# Fitting a nanobody to ribosomal protein eL30

The chemical problem at this site was a surface of mixed character. A largely nonpolar loop, offering proline and phenylalanine rings and a few backbone groups, lay near a short strand and helices bearing charged side chains. A binder had to cover the greasy parts while accommodating the polar ones.

The target was large ribosomal subunit protein eL30 from a Hadesarchaea archaeon, and the binder was a 119-residue nanobody. All structures and binding changes described here were predicted by a computational model, and none was observed in an experiment.

Target sequence: MDMEKELARAMQTGKVVLGTDRSLKAVKRGEAKLVILASNCPEDVADDFKHYSKISELKVIHLDKNSRELGIICGVPFTVNVLAVIDPGDSAILSAVGSG

Starting nanobody: QVQLQESGGGLVQAGGSLRLSCAASGSTSSISIIGWYRQAPGKLRELVAAIDTGGNTKYADSVKGRFTISRDNAKNTVYLQMNSLKAEDTAVYYCNAYVLYRDGYDNYWGQGTQVTVSS

Computed backbone of the complex, before any changes:
Amino acid sequence: MDMEKELARAMQTGKVVLGTDRSLKAVKRGEAKLVILASNCPEDVADDFKHYSKISELKVIHLDKNSRELGIICGVPFTVNVLAVIDPGDSAILSAVGSG
Amino acid sequence: QVQLQESGGGLVQAGGSLRLSCAASGSTSSISIIGWYRQAPGKLRELVAAIDTGGNTKYADSVKGRFTISRDNAKNTVYLQMNSLKAEDTAVYYCNAYVLYRDGYDNYWGQGTQVTVSS
């Protein structure tokens, strides 16, 4: 299972928002199907998203990759603490993380 | 609003060199990061190199030591010097600029320039 390749595909063919504020907005609007947190995501930020996963069907994955590595996986030249997948596009990202 | 224009692509033999240029125009003072992506047929687009306003650079592992990104702020132009080219470097190369905000970003792309490395 190559979650990193599927996330890159979702970035290019689907709709993925990067950043804490945009991701939280997507979650609050019920648009997000998956949230991915970097390993060094601040605990208070991570707890907010984990709260939403407890009160909704939102899946939240906490990677063992830090925010610089997550930026690389997303194919952007900046750090990414949090992202939300709204539309997986042609990717299998929702299936790739669904067994966890 | 930012416009990007690439130049410098072409056909080159393996082991050769090529320099790509990306001229930026419009609201160029707002650009936070500018760089190069490439996409080979049937593959996902990948980040090749980027440079921020402070001159900090990032490179894909596959090009480290062979490619150098640089910037001429007076001309609003970014260069990618590509040395020791390999067949695997064959791709369309796109210039890309990010304008980063507190709550997001804008992203601007050039039209792309083909680089073909023959063996």

Numbering runs sequentially along each chain and follows no antibody scheme. In the starting model, the binder's I33, L47, A50, K58, Y98, L100 and Y105 gathered around target P77 and F78. Binder Y37 hydrogen-bonded to the backbone of target G75, while L44 and R45 met the target helix carrying A8, R9 and Q12. The binder's CDR3 also reached target L18, D21 and R22. Each candidate was made from the current lead, the best design up to that point, and compared with it. All replacements were in the binder.

## 1. G104→V

The G104→V variant's predicted affinity sank below that of the current lead. This CDR3 glycine had only grazed target R22. Valine rested against that arginine, but the neighbouring binder Y105 lost its contact with target L18. A branched residue restricts the backbone far more than glycine does, so it may have shifted the loop. G104 stayed.

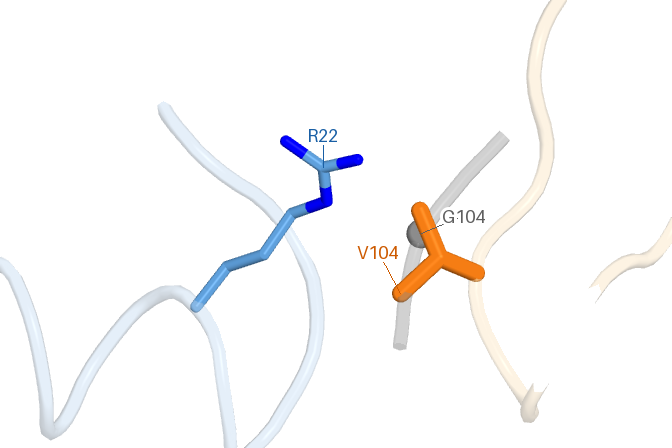
G104→V beside target R22, with the old side chain in gray, the new one in orange and target residues in blue. In every panel, a dashed line is a polar contact in that particular model; a bond that most other predictions lack is treated as absent in the text.

## 2. K58→L

All told, the K58→L variant was predicted to bind about as well as the current lead. In CDR2, lysine had lain against target P77 and hydrogen-bonded to its backbone. Leucine gave up both interactions and met target R68 instead. Either the new contact compensated or the old ones mattered little, and K58 was retained.

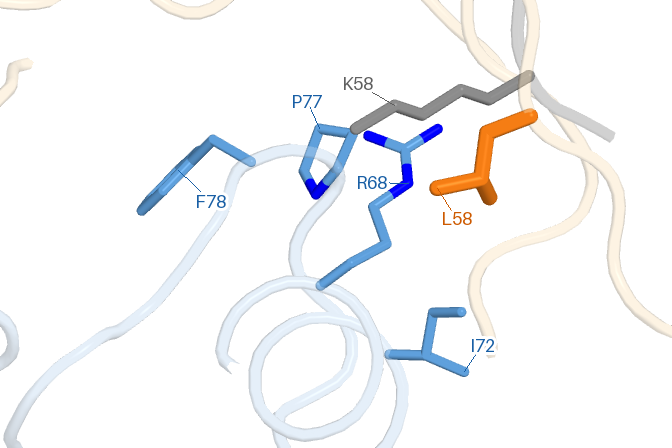
K58→L with target R68, I72, P77 and F78.

## 3. L100→N + D103→Y

Checked in silico, L100→N + D103→Y looked like a major downgrade. The model found no reliable placement for this candidate. In the lead's CDR3, L100 had covered target F78, while D103 touched target D21 and made a backbone hydrogen bond to R22. A polar amide is a poor substitute for leucine against a phenyl ring, but the bulky tyrosine could also have been responsible. Neither replacement was kept.

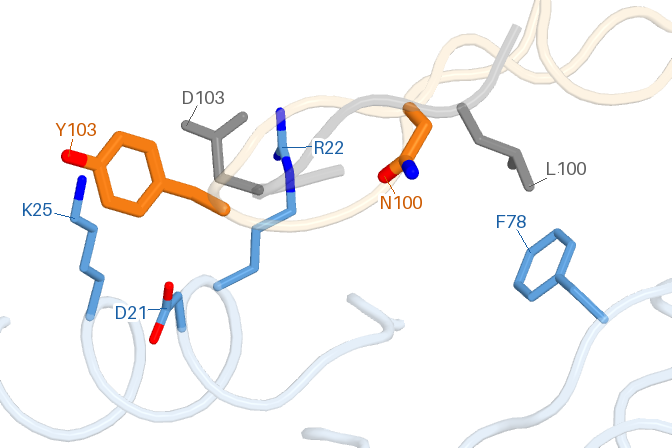
L100→N + D103→Y with target D21, R22, K25 and F78.

## 4. K58→I + G104→E

K58→I + G104→E, applied to the current lead, yielded a binder of roughly equal predicted strength. Isoleucine in CDR2 only brushed target P77 and lacked lysine's hydrogen bond. Glutamate in CDR3 lay against target R22, which glycine had hardly reached. An acid beside an arginine is chemically reasonable, and a gain there might have offset a loss at 58, though the pair could not be separated. The lead was unchanged.

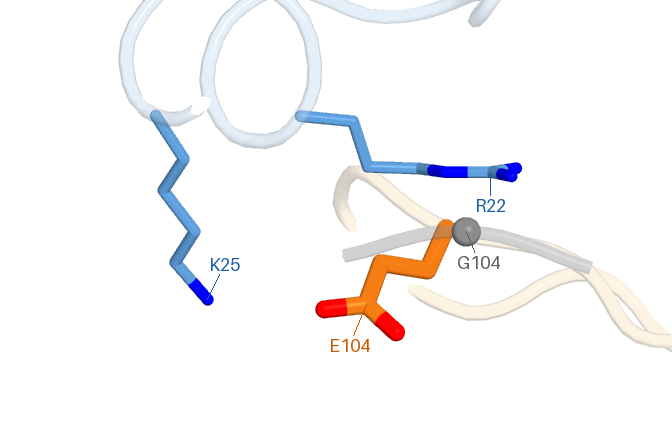
G104→E, one of the two replacements, with target R22 and K25.

## 5. A50→Q + R102→Y

The A50→Q + R102→Y variant's computed affinity fell far below the current lead's, and its binding position was uncertain. The small A50 of CDR2 had sat directly against target P77, whereas R102 of CDR3 had only skimmed target D21. Glutamine may have crowded the proline, or losing a positive charge near the aspartate may have hurt. With the cause unresolved, both replacements were dropped.

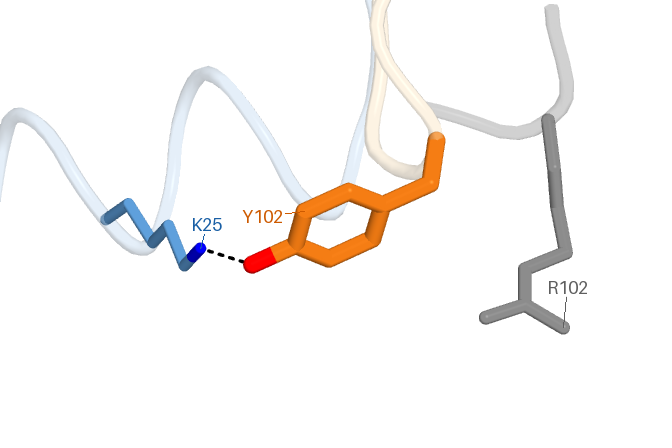
R102→Y, one of the two replacements, with target K25.

## 6. Y98→K

The Y98→K variant was predicted to bind much more weakly. The CDR3 tyrosine had pressed against both P77 and F78 of the target, and with lysine no dependable complex emerged. The likely explanation was that a flexible, charged chain could not replace a flat aromatic face against two nonpolar rings. Y98 remained.

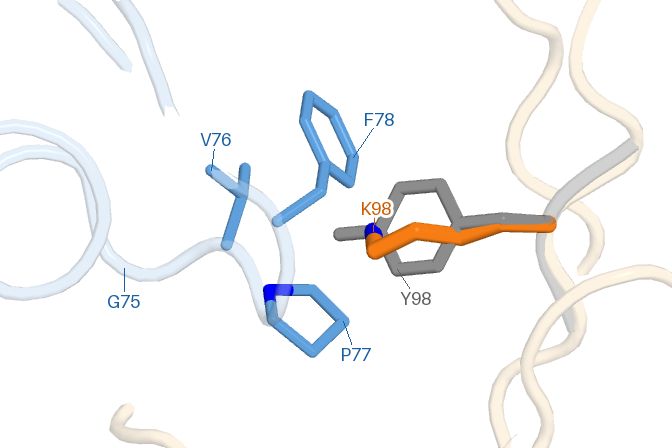
Y98→K, laid onto the earlier design's pose, with target G75, V76, P77 and F78.

## 7. L100→F

Checked in silico, L100→F looked like an upgrade. Leucine and phenylalanine both rested on target F78, so this CDR3 position kept the same partner. The benefit plausibly came from a better fit, with a broad aromatic ring covering the target's ring more fully. This candidate became the current lead.

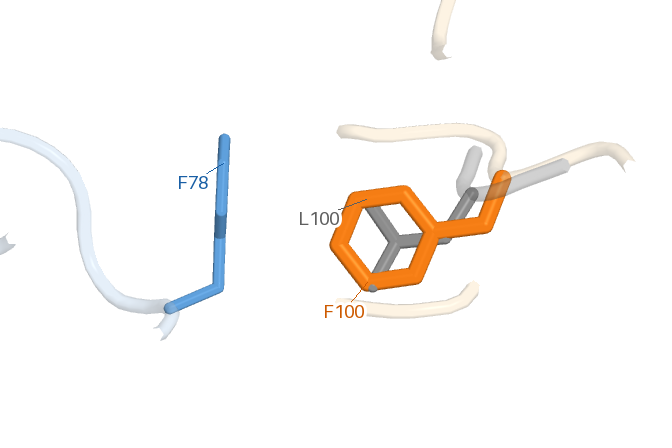
L100→F with target F78.

## 8. Y98→L + F100→H

Applying Y98→L + F100→H yielded a far looser binder in the prediction, one that could not be positioned with confidence. Binder Y98 had covered target P77 and F78, and F100 had met F78 as well. Leucine removed one aromatic face, while histidine made the other smaller and more polar. Together they probably weakened the nonpolar cover around F78, in unknown shares. Both were discarded.

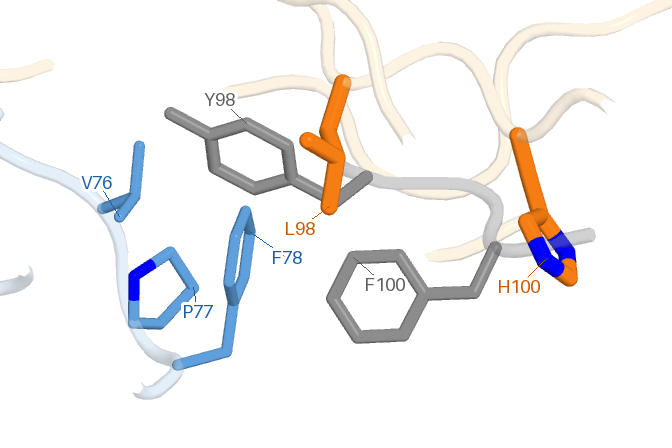
Y98→L + F100→H with target V76, P77 and F78.

## 9. F100→L + Y105→G

The F100→L + Y105→G variant's expected affinity dropped steeply, and the model settled on no trustworthy arrangement. Besides giving up the ring at 100, this candidate removed a CDR3 tyrosine that touched target L18 and F78 and hydrogen-bonded through its backbone to R22. The starting design had bound in the model with L100, which pointed to Y105→G as the disruptive change. Glycine would both erase the side-chain packing and loosen the loop. The lead kept F100 and Y105.

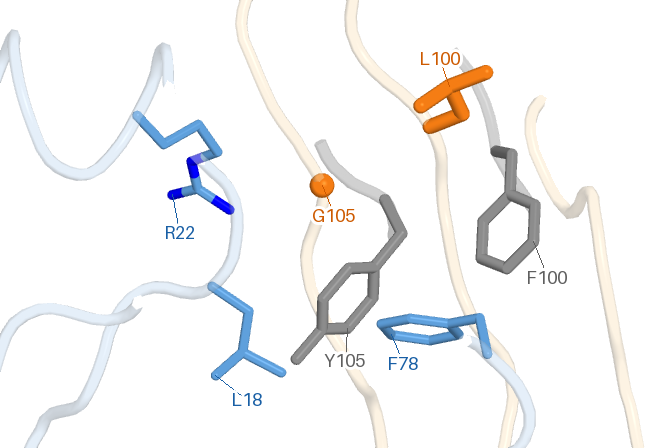
F100→L + Y105→G with target L18, R22 and F78.

## 10. I33→L

Overall, the I33→L variant was modelled as a much weaker binder. In CDR1, isoleucine had fitted against target P77 and F78, but the leucine variant had no convincing bound position. The two side chains share their size and greasy character and differ in where they branch, so shape probably mattered here. I33 stayed.

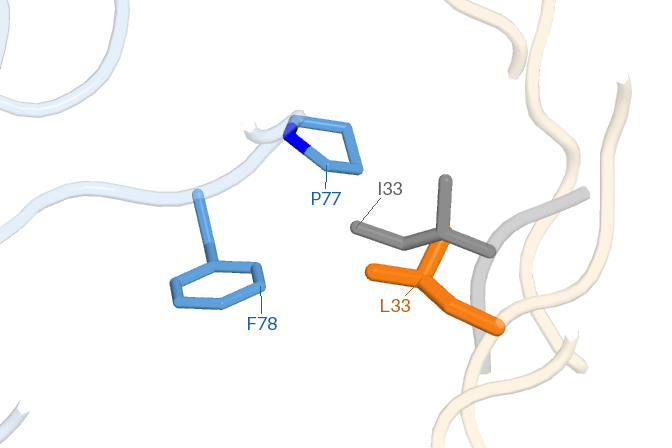
I33→L with target P77 and F78.

## 11. K58→F

In silico, K58→F looked like a wash. Lysine's contact with target P77 gave way to a glancing one between phenylalanine and target I72, while binder L47 in the framework picked up target V76. The added ring seemed to find little surface to cover, and the replacement was not adopted.

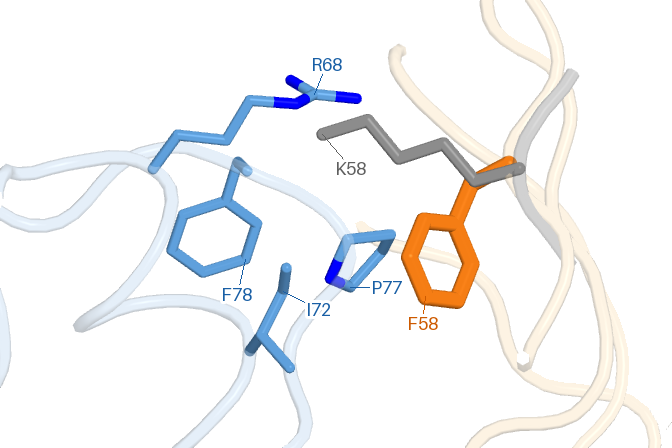
K58→F with target R68, I72, P77 and F78.

## 12. F100→L + G104→Y

F100→L + G104→Y, applied to the current lead, yielded a looser predicted binder. Leucine no longer held steady contact with target F78. Tyrosine at 104 leaned on target R22, but binder Y105 lost both its contact with L18 and its backbone hydrogen bond to R22. This echoed the disturbance seen with valine at 104, although undoing the favourable F100 could itself account for the decline. Neither replacement went forward.

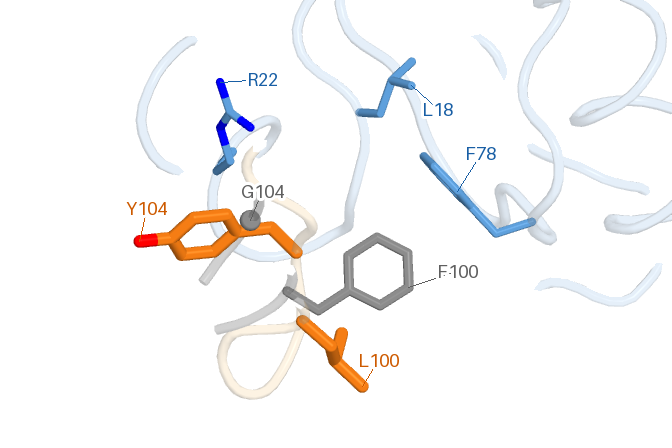
F100→L + G104→Y with target L18, R22 and F78.

## 13. I33→V + Y101→F

The I33→V + Y101→F variant's modelled affinity sank well below the current lead's. Valine, one carbon shorter than isoleucine, still touched target P77 but no longer reached F78. Position 101 in CDR3 had no lasting target contact with either ring. The lost F78 contact was the more visible explanation, though an indirect effect of Y101→F could not be excluded. The pair was set aside.

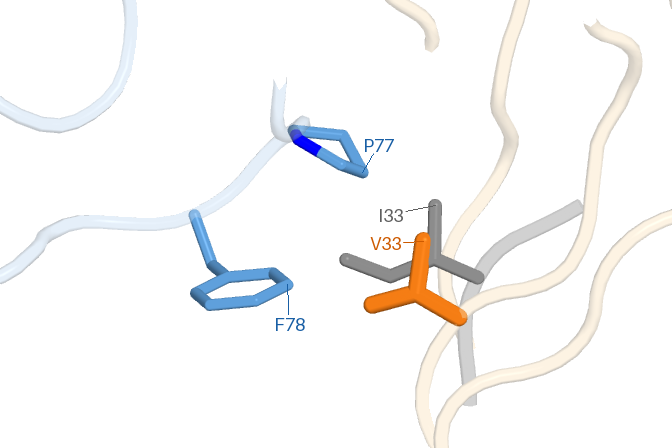
I33→V, one of the two replacements, with target P77 and F78.

## 14. Y98→W

All told, the Y98→W variant was predicted to bind more strongly. Tryptophan kept tyrosine's contacts with target P77 and F78 and extended to V76. Binder Y105 also adjusted, leaving target F78 and gaining a hydrogen bond to the backbone of L18. The larger ring system probably covered the nonpolar loop better, and the new hydrogen bond may have helped. This candidate became the current lead.

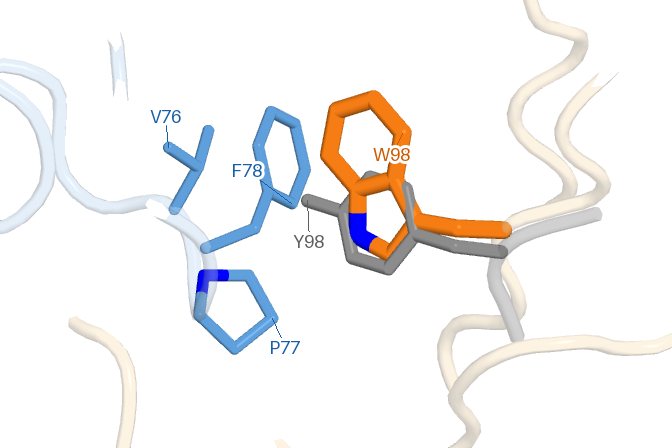
Y98→W with target V76, P77 and F78.

## 15. K58→F

Checked in silico with W98 now in place, K58→F again made little difference. Lysine had touched target P77, whereas phenylalanine found no consistent partner, and binder L47 once more gained contact with target V76. The result reinforced the impression that side-chain identity mattered little at 58. Lysine was retained.

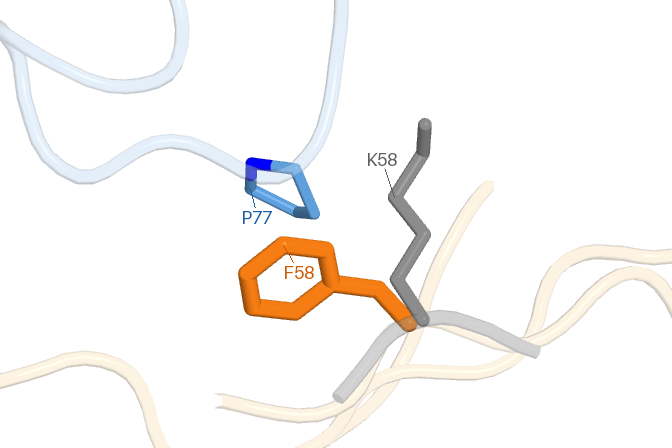
K58→F with target P77.

## 16. F100→I

Introducing F100→I yielded a much looser binder in the model. Isoleucine still touched target F78, as phenylalanine had, so the contacts alone did not explain the size of the drop. A smaller side chain branching close to the backbone may have met the ring poorly or strained CDR3. F100 stayed.

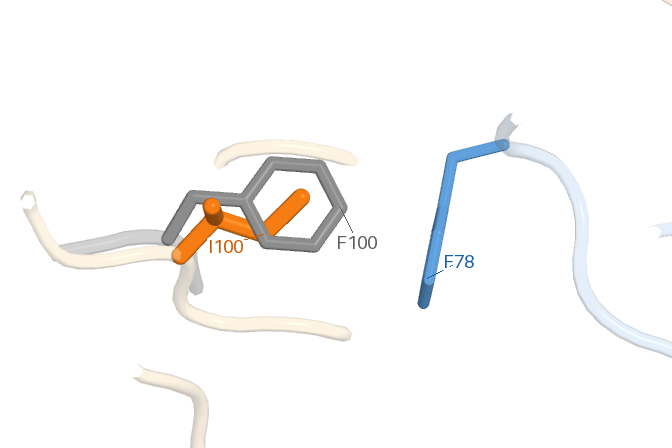
F100→I with target F78.

## 17. D103→K + N107→E

The D103→K + N107→E variant's predicted affinity rose above the current lead's. In that lead, D103 had formed a salt bridge with target K25. Lysine gave this up and lay against target D21, a sensible neighbour for a positive charge. Position 107, also in CDR3, made no persistent target contact before or after, and binder W98 lost its contact with target P77. These shifts did not clearly explain the gain, and neither replacement could be credited alone. Both were carried into the new lead.

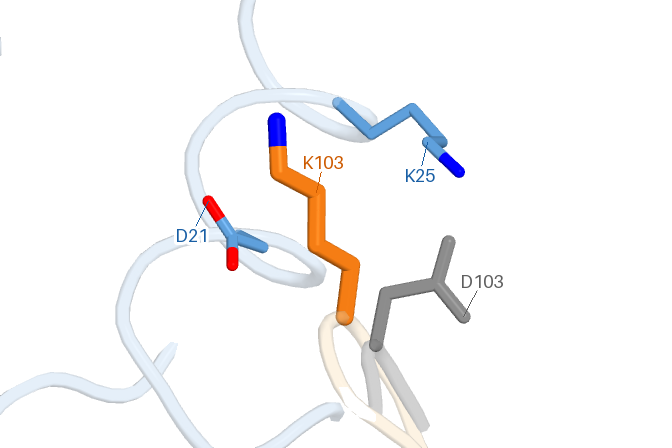
D103→K, one of the two replacements, with target D21 and K25.

## 18. Y105→P

The Y105→P variant was expected to bind far more weakly, and no credible bound arrangement was found. Tyrosine had lain against target L18 and R22, hydrogen-bonding to the backbone of L18 and, through its own backbone, to R22. Proline lacks the aromatic ring and the backbone NH, and it constrains the chain, so it probably undid several interactions at once. Y105 was kept.

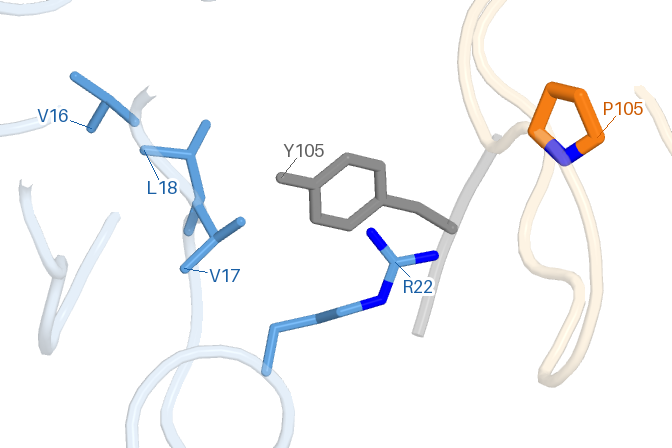
Y105→P, laid onto the earlier design's pose, with target V16, V17, L18 and R22.

## 19. T53→S + K103→D

Checked in silico, T53→S + K103→D came out about even with the current lead. Neither threonine nor serine at 53 in CDR2 engaged the target steadily. Aspartate at 103 only brushed target D21 and R22, where lysine had rested on D21. Reversing the charge at so little cost cast doubt on lysine as the source of the earlier gain. E107 may have contributed indirectly, but it was never tested alone. The lead was unchanged.

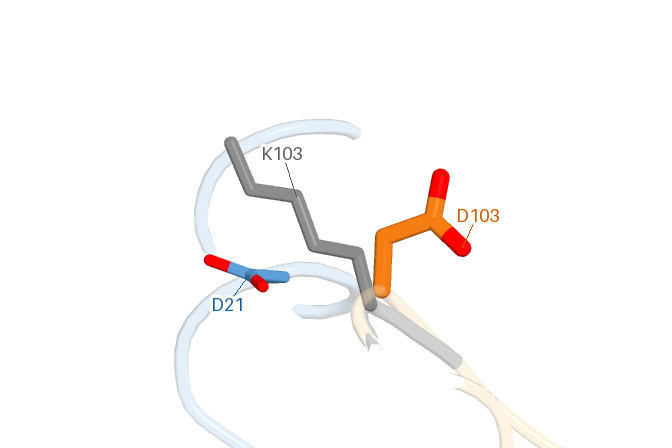
K103→D, one of the two replacements, with target D21.

## The best design

Candidate 17 was the best overall, carrying Y98→W + L100→F + D103→K + N107→E, all in CDR3. It was predicted to bind far better than the starting nanobody, with moderate confidence in the modelled interface.

Final sequence: QVQLQESGGGLVQAGGSLRLSCAASGSTSSISIIGWYRQAPGKLRELVAAIDTGGNTKYADSVKGRFTISRDNAKNTVYLQMNSLKAEDTAVYYCNAWVFYRKGYDEYWGQGTQVTVSS

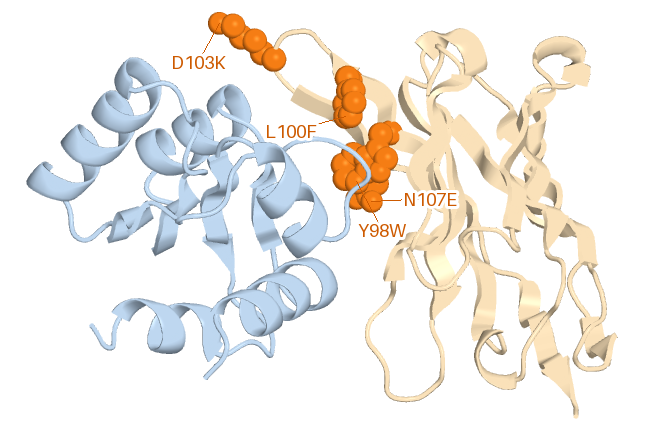
The whole final complex, with the target in pale blue, the binder in pale orange and side chains that differ from the start as orange spheres.

## What this target wants from a binder

The predictions favoured close-fitting nonpolar cover for the target's V76–F78 loop. That meant large aromatics in CDR3, with binder W98 against V76 and F78 and F100 against F78, plus isoleucine specifically at 33, spanning P77 and F78. Binder L47 and A50 completed the cover of P77. Y105 anchored the other part of the site through packing and hydrogen bonds with target L18 and R22. The framework contacts of Y37 with target G75, and of L44 and R45 with the A8–Q12 helix, persisted but were never varied.

Binder position 58 accepted several side chains without predicted gain, and 103 appeared to tolerate either charge. Glycine remained the safe choice at 104, since candidates with valine or tyrosine there disturbed Y105. The predictions argued against smaller or more polar residues at 98 and 100, against even conservative replacements at 33, and against glycine or proline at 105.